Researcher: The target is a hydrogenase maturation protease from an Acidobacteriota bacterium.

Target sequence: MIEKPIVVAALGSPMASDDAVGLHLLKKMDTFSGNIEKKFWADVDGLTLAQELMDLEHRAVFLIDCADMGIPPGETRTFNQNALKLSSSSVSTHGFGVQEALQLVSALGCSIDARIYGVQPFDCSPSTRMTSEMEARFPAILLACRKSIEAFILEKTCA

Starting binder: GIRFEAEVLNPGVYEVRLVPTKYEGDVLISHILIFRDGDVVAFVVVEYNERTGEEVVSFYPNDPDLRVRVIRREVPN

This is the structural model for those sequences.
Amino acid sequence: MIEKPIVVAALGSPMASDDAVGLHLLKKMDTFSGNIEKKFWADVDGLTLAQELMDLEHRAVFLIDCADMGIPPGETRTFNQNALKLSSSSVSTHGFGVQEALQLVSALGCSIDARIYGVQPFDCSPSTRMTSEMEARFPAILLACRKSIEAFILEKTCA
Amino acid sequence: GIRFEAEVLNPGVYEVRLVPTKYEGDVLISHILIFRDGDVVAFVVVEYNERTGEEVVSFYPNDPDLRVRVIRREVPN
Repeated sequence: MIEKPIVVAALGSPMASDDAVGLHLLKKMDTFSGNIEKKFWADVDGLTLAQELMDLEHRAVFLIDCADMGIPPGETRTFNQNALKLSSSSVSTHGFGVQEALQLVSALGCSIDARIYGVQPFDCSPSTRMTSEMEARFPAILLACRKSIEAFILEKTCA
Repeated sequence: GIRFEAEVLNPGVYEVRLVPTKYEGDVLISHILIFRDGDVVAFVVVEYNERTGEEVVSFYPNDPDLRVRVIRREVPN
């Protein structure tokens, strides 16, 4: 039996300073302990994201996102599908974001197995460079994010 | 230019919401949300390649009996 790869996807804008952190994190991750498909969704709007998620049909998806979560800048949080439902009002979104895309997917009867790794930015003003504060935090975030992805892989391949 | 709309063929009252179109290269992308009683019941994506004329429709209903027709219209530029 051929199993479909787990998807690890990074969201963000390479032109919006710390908003690119997920893209940079995933780009630094060469190998994983399982059958992984990497996706880079740079500057993808929420309806396009919803379509991408619908097209993944029954796959496990790990999403790396930069978002205002109301926590100290440079800190991270991991959300499960259940946590997304409970915390959707506490995660800051502007327009149609990841939370709205997952809600749309769910409302349309598509059950997606998603985990979100959120990174709180210092600043998302126009720039091709992350803030110096985010750059200083990046090695620790990379280690933590990779560990979270590996835990997700283990969970989805051993369950 | 070209615009895409959707029509629900099932009985009942539906709201069809057209999200402003966007381009990715030569491809015009139209996102259409369909609601009944304030609840989303379908998502339609139309990808139209203006160079080749190719049209791809992706349909995501929450009810397999929902029938939707995509309508192509010519509108003033």

Modeller: All structures and binding changes here are computed predictions, not laboratory measurements.

Researcher: Can you tell me whether T21S in the binder damages the interface?

Modeller: Yes, binding likely suffers badly. The model can no longer place the binder reliably. T21 makes no lasting contact with the target, so the contacts don't explain why losing a methyl group costs so much. The starting design remains the parent.

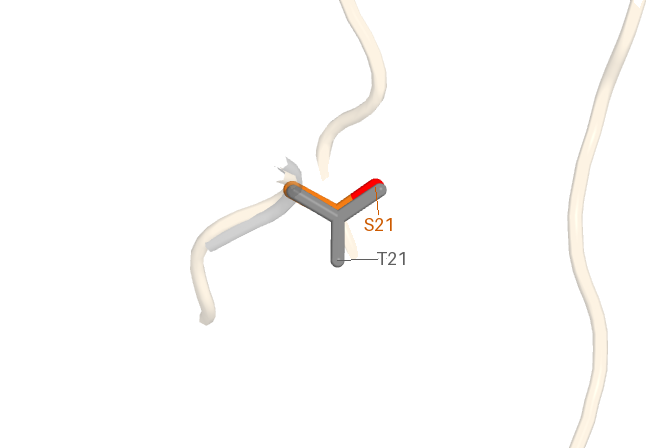
T21S, with the old side chain gray and the new one orange; target residues, blue in these close-ups, are too distant to appear. Only one of the repeated predictions is pictured each time, with dashes for its possible hydrogen bonds; the text counts only contacts that most of the models share.

Researcher: Might the H31Y+S58D+N62L variant be expected to bind more poorly?

Modeller: Yes, far poorer binding is expected, with no dependable binding position. In the parent, H31 rests against target L47, S58 grazes target Q51, and N62 meets target L108. A larger ring, a new charge and a lost amide arrive together, so none can be singled out.

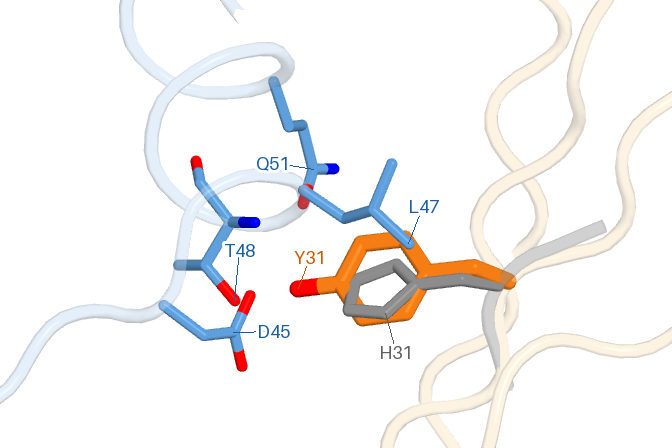
H31Y with target D45, L47, T48 and Q51.

Researcher: Does V40I+Y60T do anything to binding at all?

Modeller: Yes, it is predicted to weaken it sharply, leaving the placement uncertain. V40 sits against target L104 and L108. Y60 covers target Q51 and M54 and hydrogen-bonds to target D55. Threonine is probably too short to do both jobs, though the larger isoleucine could also contribute.

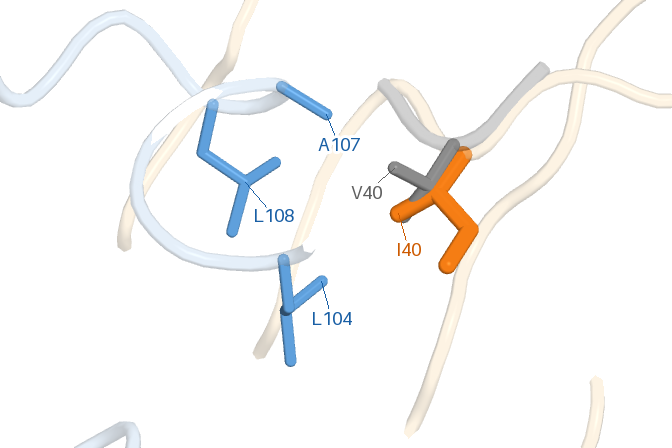
V40I with target L104, A107 and L108.

Researcher: Tell me whether P20Q+S30N leaves binding better or worse than the parent's.

Modeller: Better, by prediction. P20, in the second strand, has no regular target contact, whereas Q20 reaches target L47. Position 30 stays out of contact. Elsewhere, R17 meets target S88, F35 meets target V91, and G38 forms a backbone-to-backbone hydrogen bond with target S88. Replacing proline restores a backbone NH and may let the strand settle, but this step doesn't separate the two changes. Both enter the parent.

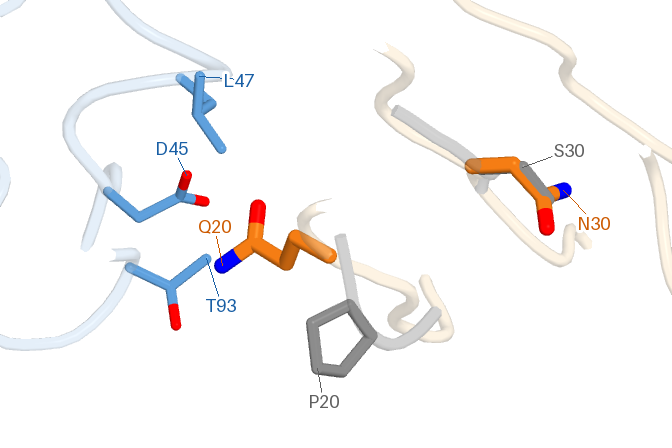
P20Q+S30N with target D45, L47 and T93.

Researcher: Would you say H31N harms the interface?

Modeller: Yes, predicted binding suffers heavily, and no reliable complex emerges. H31, in the third strand, lies against target L47. The smaller asparagine may cover that leucine less well in this particular parent, which stays as it is.

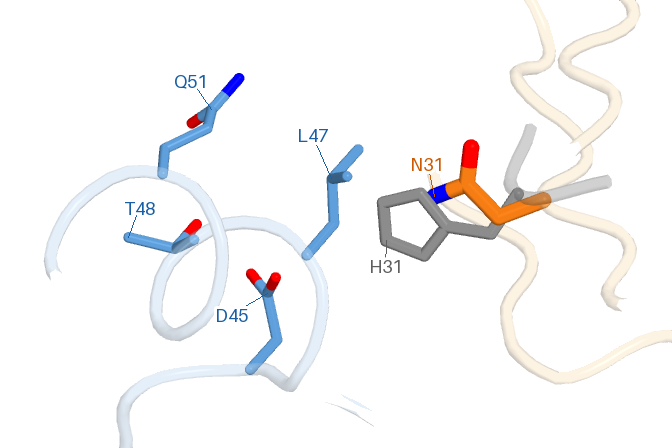
H31N with target D45, L47, T48 and Q51.

Researcher: Should F35W+A42Y+E47I be expected to bind more poorly?

Modeller: Yes, much more poorly, and its position is unresolved. F35 fits against target S87, S88 and V91, while A42 only brushes target L108 and the binder's E47 skims target Q51. Two enlarged side chains could crowd the interface, but the three effects are entangled.

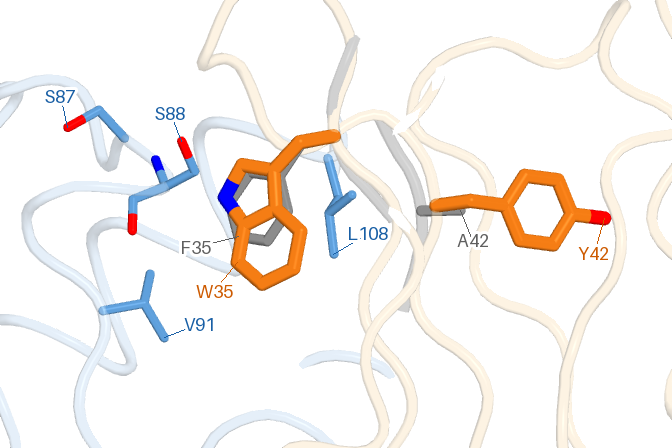
F35W+A42Y with target S87, S88, V91 and L108.

Researcher: Does R17E+K22Y have any effect?

Modeller: Yes, modelled binding falls steeply, without a trustworthy placement. R17 lies against target S88 and hydrogen-bonds to its backbone. K22 forms a salt bridge with target D45 and a hydrogen bond with target T48. Neither replacement is positive, and losing the charge pair may be part of the cost.

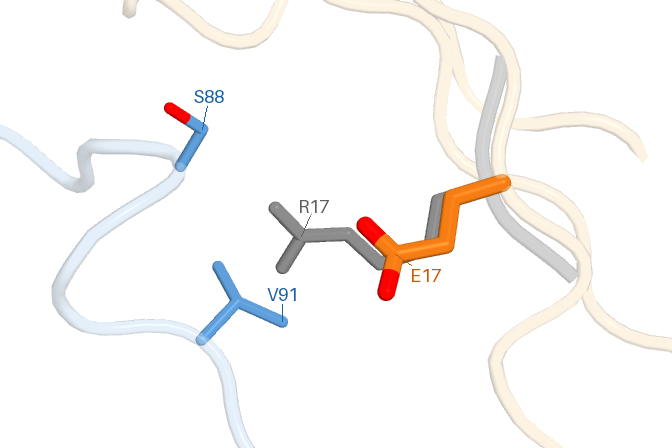
R17E with target S88 and V91.

Researcher: Is E47R better or worse than the parent?

Modeller: Better in the prediction, so it is kept. The binder's E47, in the fourth strand, just reaches target Q51, and R47 makes no persistent contact. Meanwhile, Q20 gains a hydrogen bond to target D45. The benefit looks indirect. Perhaps the charge reversal suits a surface carrying target D45 and D55.

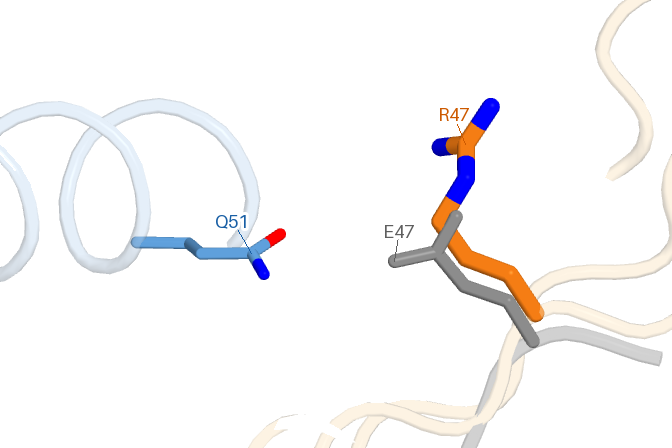
E47R with target Q51.

Researcher: Can you tell me whether G38T+Y60D damages the interface?

Modeller: Yes, binding likely suffers greatly, and the model cannot settle on a complex. G38 sits in a loop, lightly touching target S88. Y60 now hydrogen-bonds to target Q51 and D55 and lies across both, as well as target M54. Aspartate removes the ring and could repel target D55, although threonine might also strain the loop.

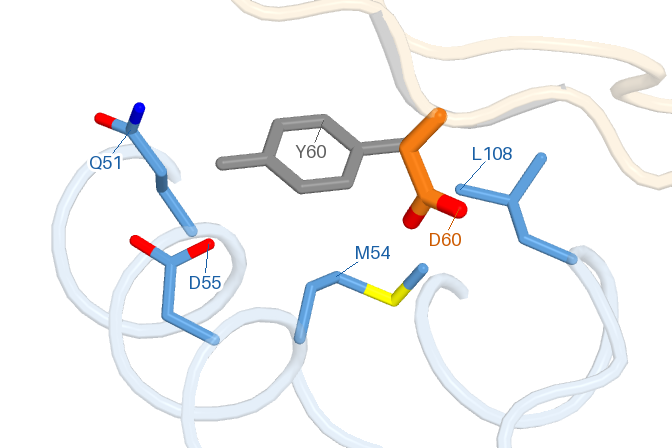
Y60D with target Q51, M54, D55 and L108.

Researcher: Might I29V bind more poorly?

Modeller: No, predicted binding is similar. Neither side chain at this third-strand position engages the target, and both are β-branched hydrophobics that suit a strand. The parent keeps I29.

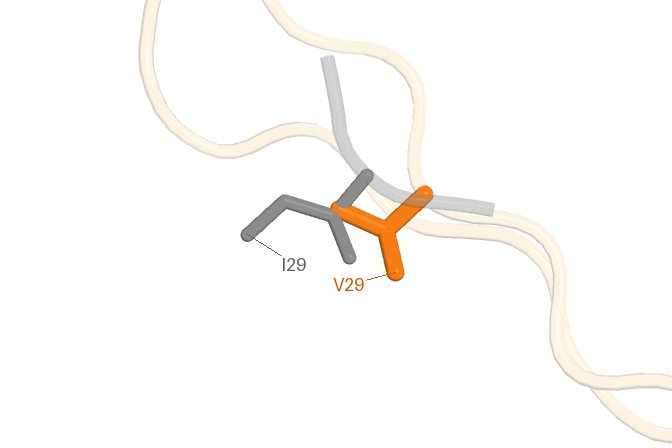
I29V, with no target residue near enough to draw.

Researcher: Does K22Y+P61R do anything to binding?

Modeller: Yes, it weakens predicted binding. Y22 hydrogen-bonds to target T48 but gives up lysine's salt bridge with target D45. Position 61 grazes target L108 either way. H31, L33 and F43 pick up target T48, L47 and M54 respectively, while F43 loses target A50. The missing charge pair is a plausible cause, though P61R isn't ruled out.

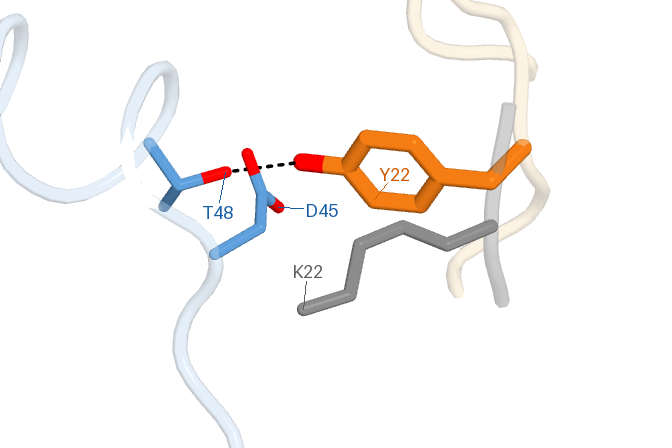
K22Y with target D45 and T48.

Researcher: Tell me whether T21S, made in the present parent, is better or worse.

Modeller: Neither; predicted binding looks about equal, and the parent stands. Neither residue holds a target contact. The same change was very costly in the starting design, so this parent may be more tolerant.

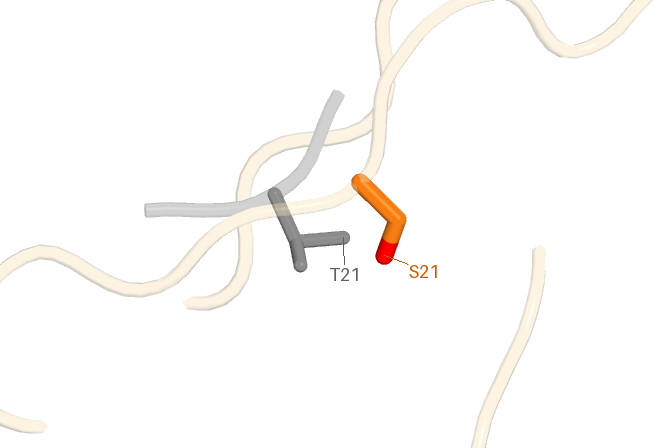
T21S, with no target residue in drawing range.

Researcher: Would T21S+H31N+G38E damage the interface?

Modeller: No, it likely benefits binding, and all three join the parent. S21 stays clear of the target, and N31 keeps histidine's contact with target L47. Where G38 only brushed target S88, E38 makes a backbone-to-backbone hydrogen bond with it, and neighbouring D39 gains a salt bridge with target K85. A better-seated loop could explain the gain, but G38E isn't isolated. H31N alone did badly in an earlier parent, so its effect appears to depend on context.

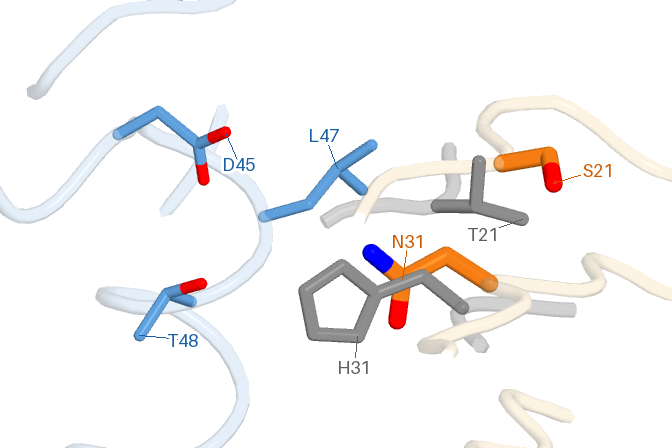
H31N+T21S with target D45, L47 and T48.

Researcher: Might Q20I+A42V+F43Y be expected to bind more poorly?

Modeller: Yes, far more poorly, with no convincing placement. Q20 touches target L47 and hydrogen-bonds to target D45, which isoleucine's side chain cannot do. A42 skims target L108. F43 nestles among target L47, A50, Q51, L104 and L108, a mostly hydrophobic site where a hydroxyl may be hard to bury. Any of the three could contribute.

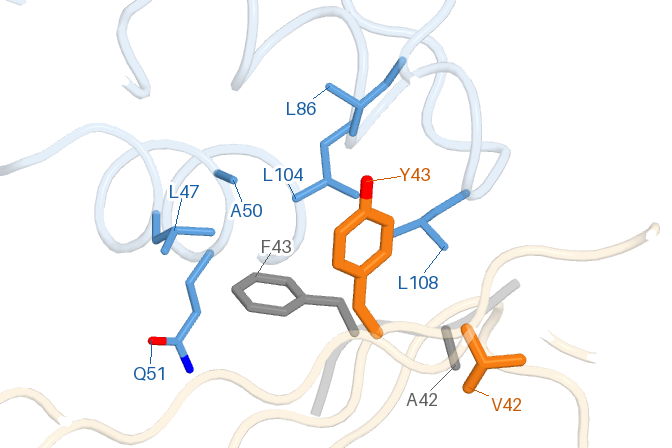
F43Y+A42V with target L47, A50, Q51, L86, L104 and L108.

Researcher: Does L33M+F35W+V40N affect binding at all?

Modeller: Yes, it greatly weakens modelled binding, and the binder's position becomes uncertain. L33 contacts target V91 and L104, F35 contacts target S88 and V91, and V40 contacts target L104. Reshaping this hydrophobic cluster while adding a polar amide probably spoils its fit.

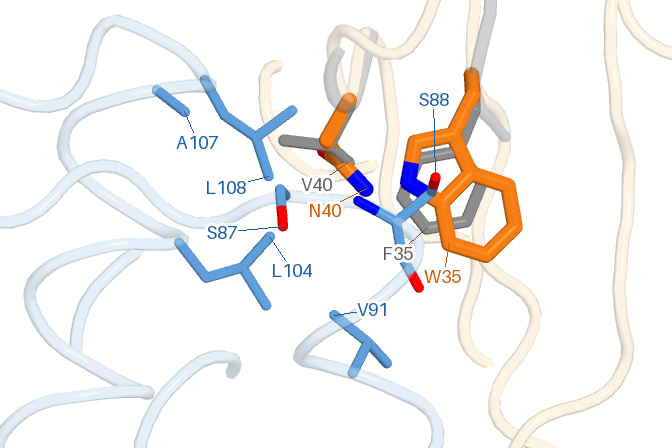
V40N+F35W with target S87, S88, V91, L104, A107 and L108.

Researcher: Does D39Y leave binding better or worse than the parent's?

Modeller: Much worse, by prediction. Y39, in the fourth strand, lies against target K85 and S87, and V40 gains a backbone hydrogen bond with target L86. However, aspartate's salt bridge with target K85 is gone. As this is a single change, it suggests that the negative charge matters more here than the added contacts.

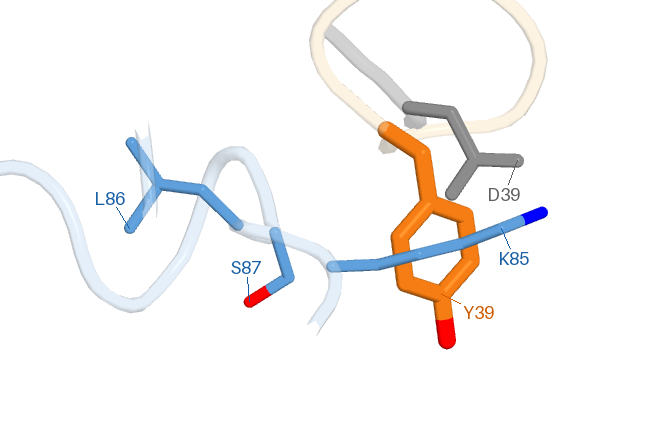
D39Y with target K85, L86 and S87.

Researcher: Can you tell me whether A42T+N62V harms the interface?

Modeller: Yes, binding likely suffers severely, with no well-defined complex. A42 lightly touches target L108, and N62 leans on it from a loop. Both replacements are β-branched, which might crowd that leucine or distort the loop, but the contacts don't settle it.

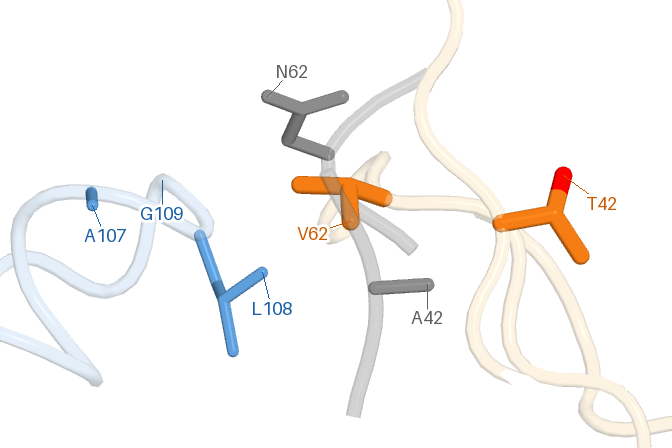
N62V+A42T with target A107, L108 and G109.

Researcher: Should R17I bind more poorly?

Modeller: No, it is expected to bind similarly. I17 still rests against target S88, without arginine's hydrogen bond to its backbone. E38 loses its backbone-to-backbone bond there too, and Y60 loses some packing against target D55. New hydrogen bonds from E15 and E38 to target S88, plus an F35 contact with target S87, may compensate. The parent keeps R17, though it looks replaceable.

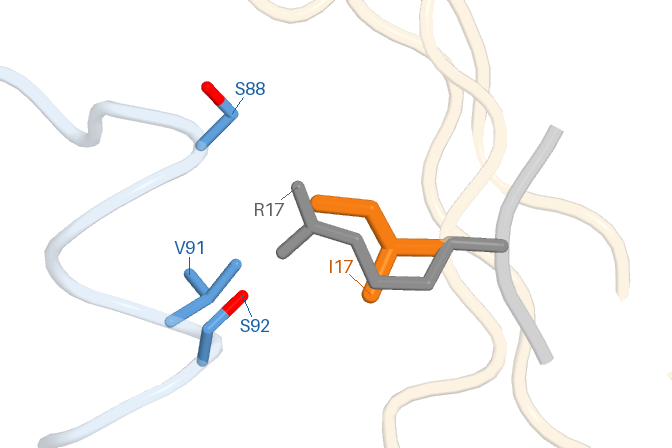
R17I with target S88, V91 and S92.

Researcher: Does E15Q+F35W+E38D do anything to binding?

Modeller: Yes, predicted binding drops sharply. Q15 hydrogen-bonds to target S88, which E15 only grazed. W35 keeps phenylalanine's contacts, adds target S87 and bonds to the backbone of target L86. D38 touches target S87 and trades the backbone-to-backbone bond for other hydrogen bonds to target S88, while R17 loses its packing there. The gains don't explain the drop; perhaps the lost backbone pairing matters in this setting.

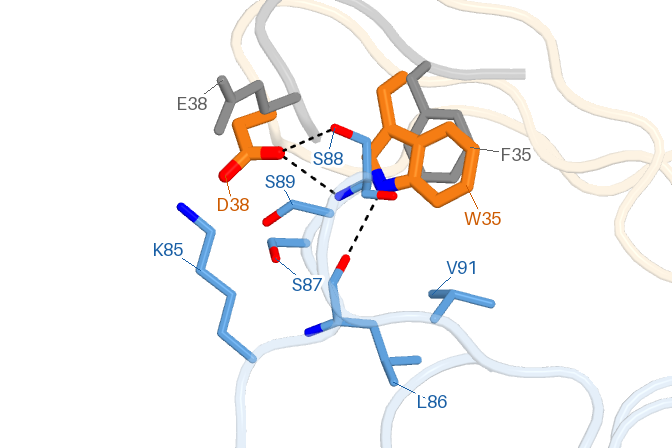
F35W+E38D with target K85, L86, S87, S88, S89 and V91.

Researcher: Which design comes out best?

Modeller: The one carrying P20Q+T21S+S30N+H31N+G38E+E47R. It has a confidently modelled interface and is predicted to bind far better than the start.

Its sequence: GIRFEAEVLNPGVYEVRLVQSKYEGDVLINNILIFRDEDVVAFVVVRYNERTGEEVVSFYPNDPDLRVRVIRREVPN

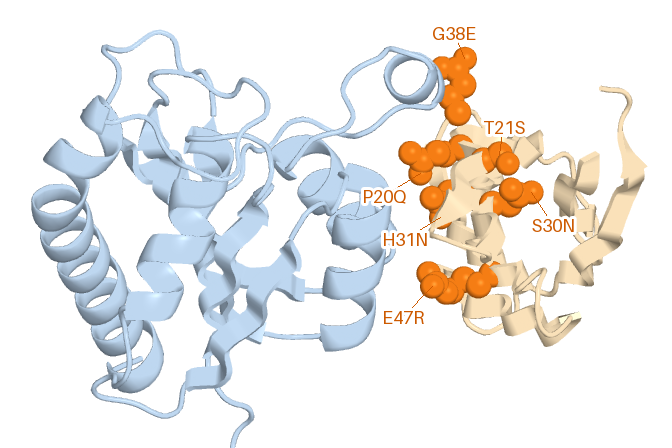
The final complex, with the target pale blue, the binder pale orange and side chains that differ from the start as orange spheres.

Researcher: What does this target want from a binder?

Modeller: The predictions favor a sheet that lays hydrophobic side chains against the target's helices. Binder V19, L33, F35, V40 and F43 together cover target L47, V91, L104 and L108, with N31 and N62 adding small polar contacts. Binder Y60 supplies both a ring and a hydroxyl for target Q51, M54 and D55.

Around that core, they favor complementary polar groups: binder K22 and Q20 for target D45, binder D39 for target K85, and a loop at binder 38 whose backbone pairs with target S88. Arginine is preferred to glutamate at binder 47, while 17 and 29 tolerate the hydrophobic replacements tried.

The clearest thing to avoid is trading a salt bridge for tyrosine, especially at binder 39. Variants with tryptophan at 35, larger residues at 42, or replacements at 40, 60 or 62 also fare badly in the predictions, though always alongside other changes. Extra contacts alone don't guarantee better predicted binding, and a change that hurts one parent can be acceptable in another.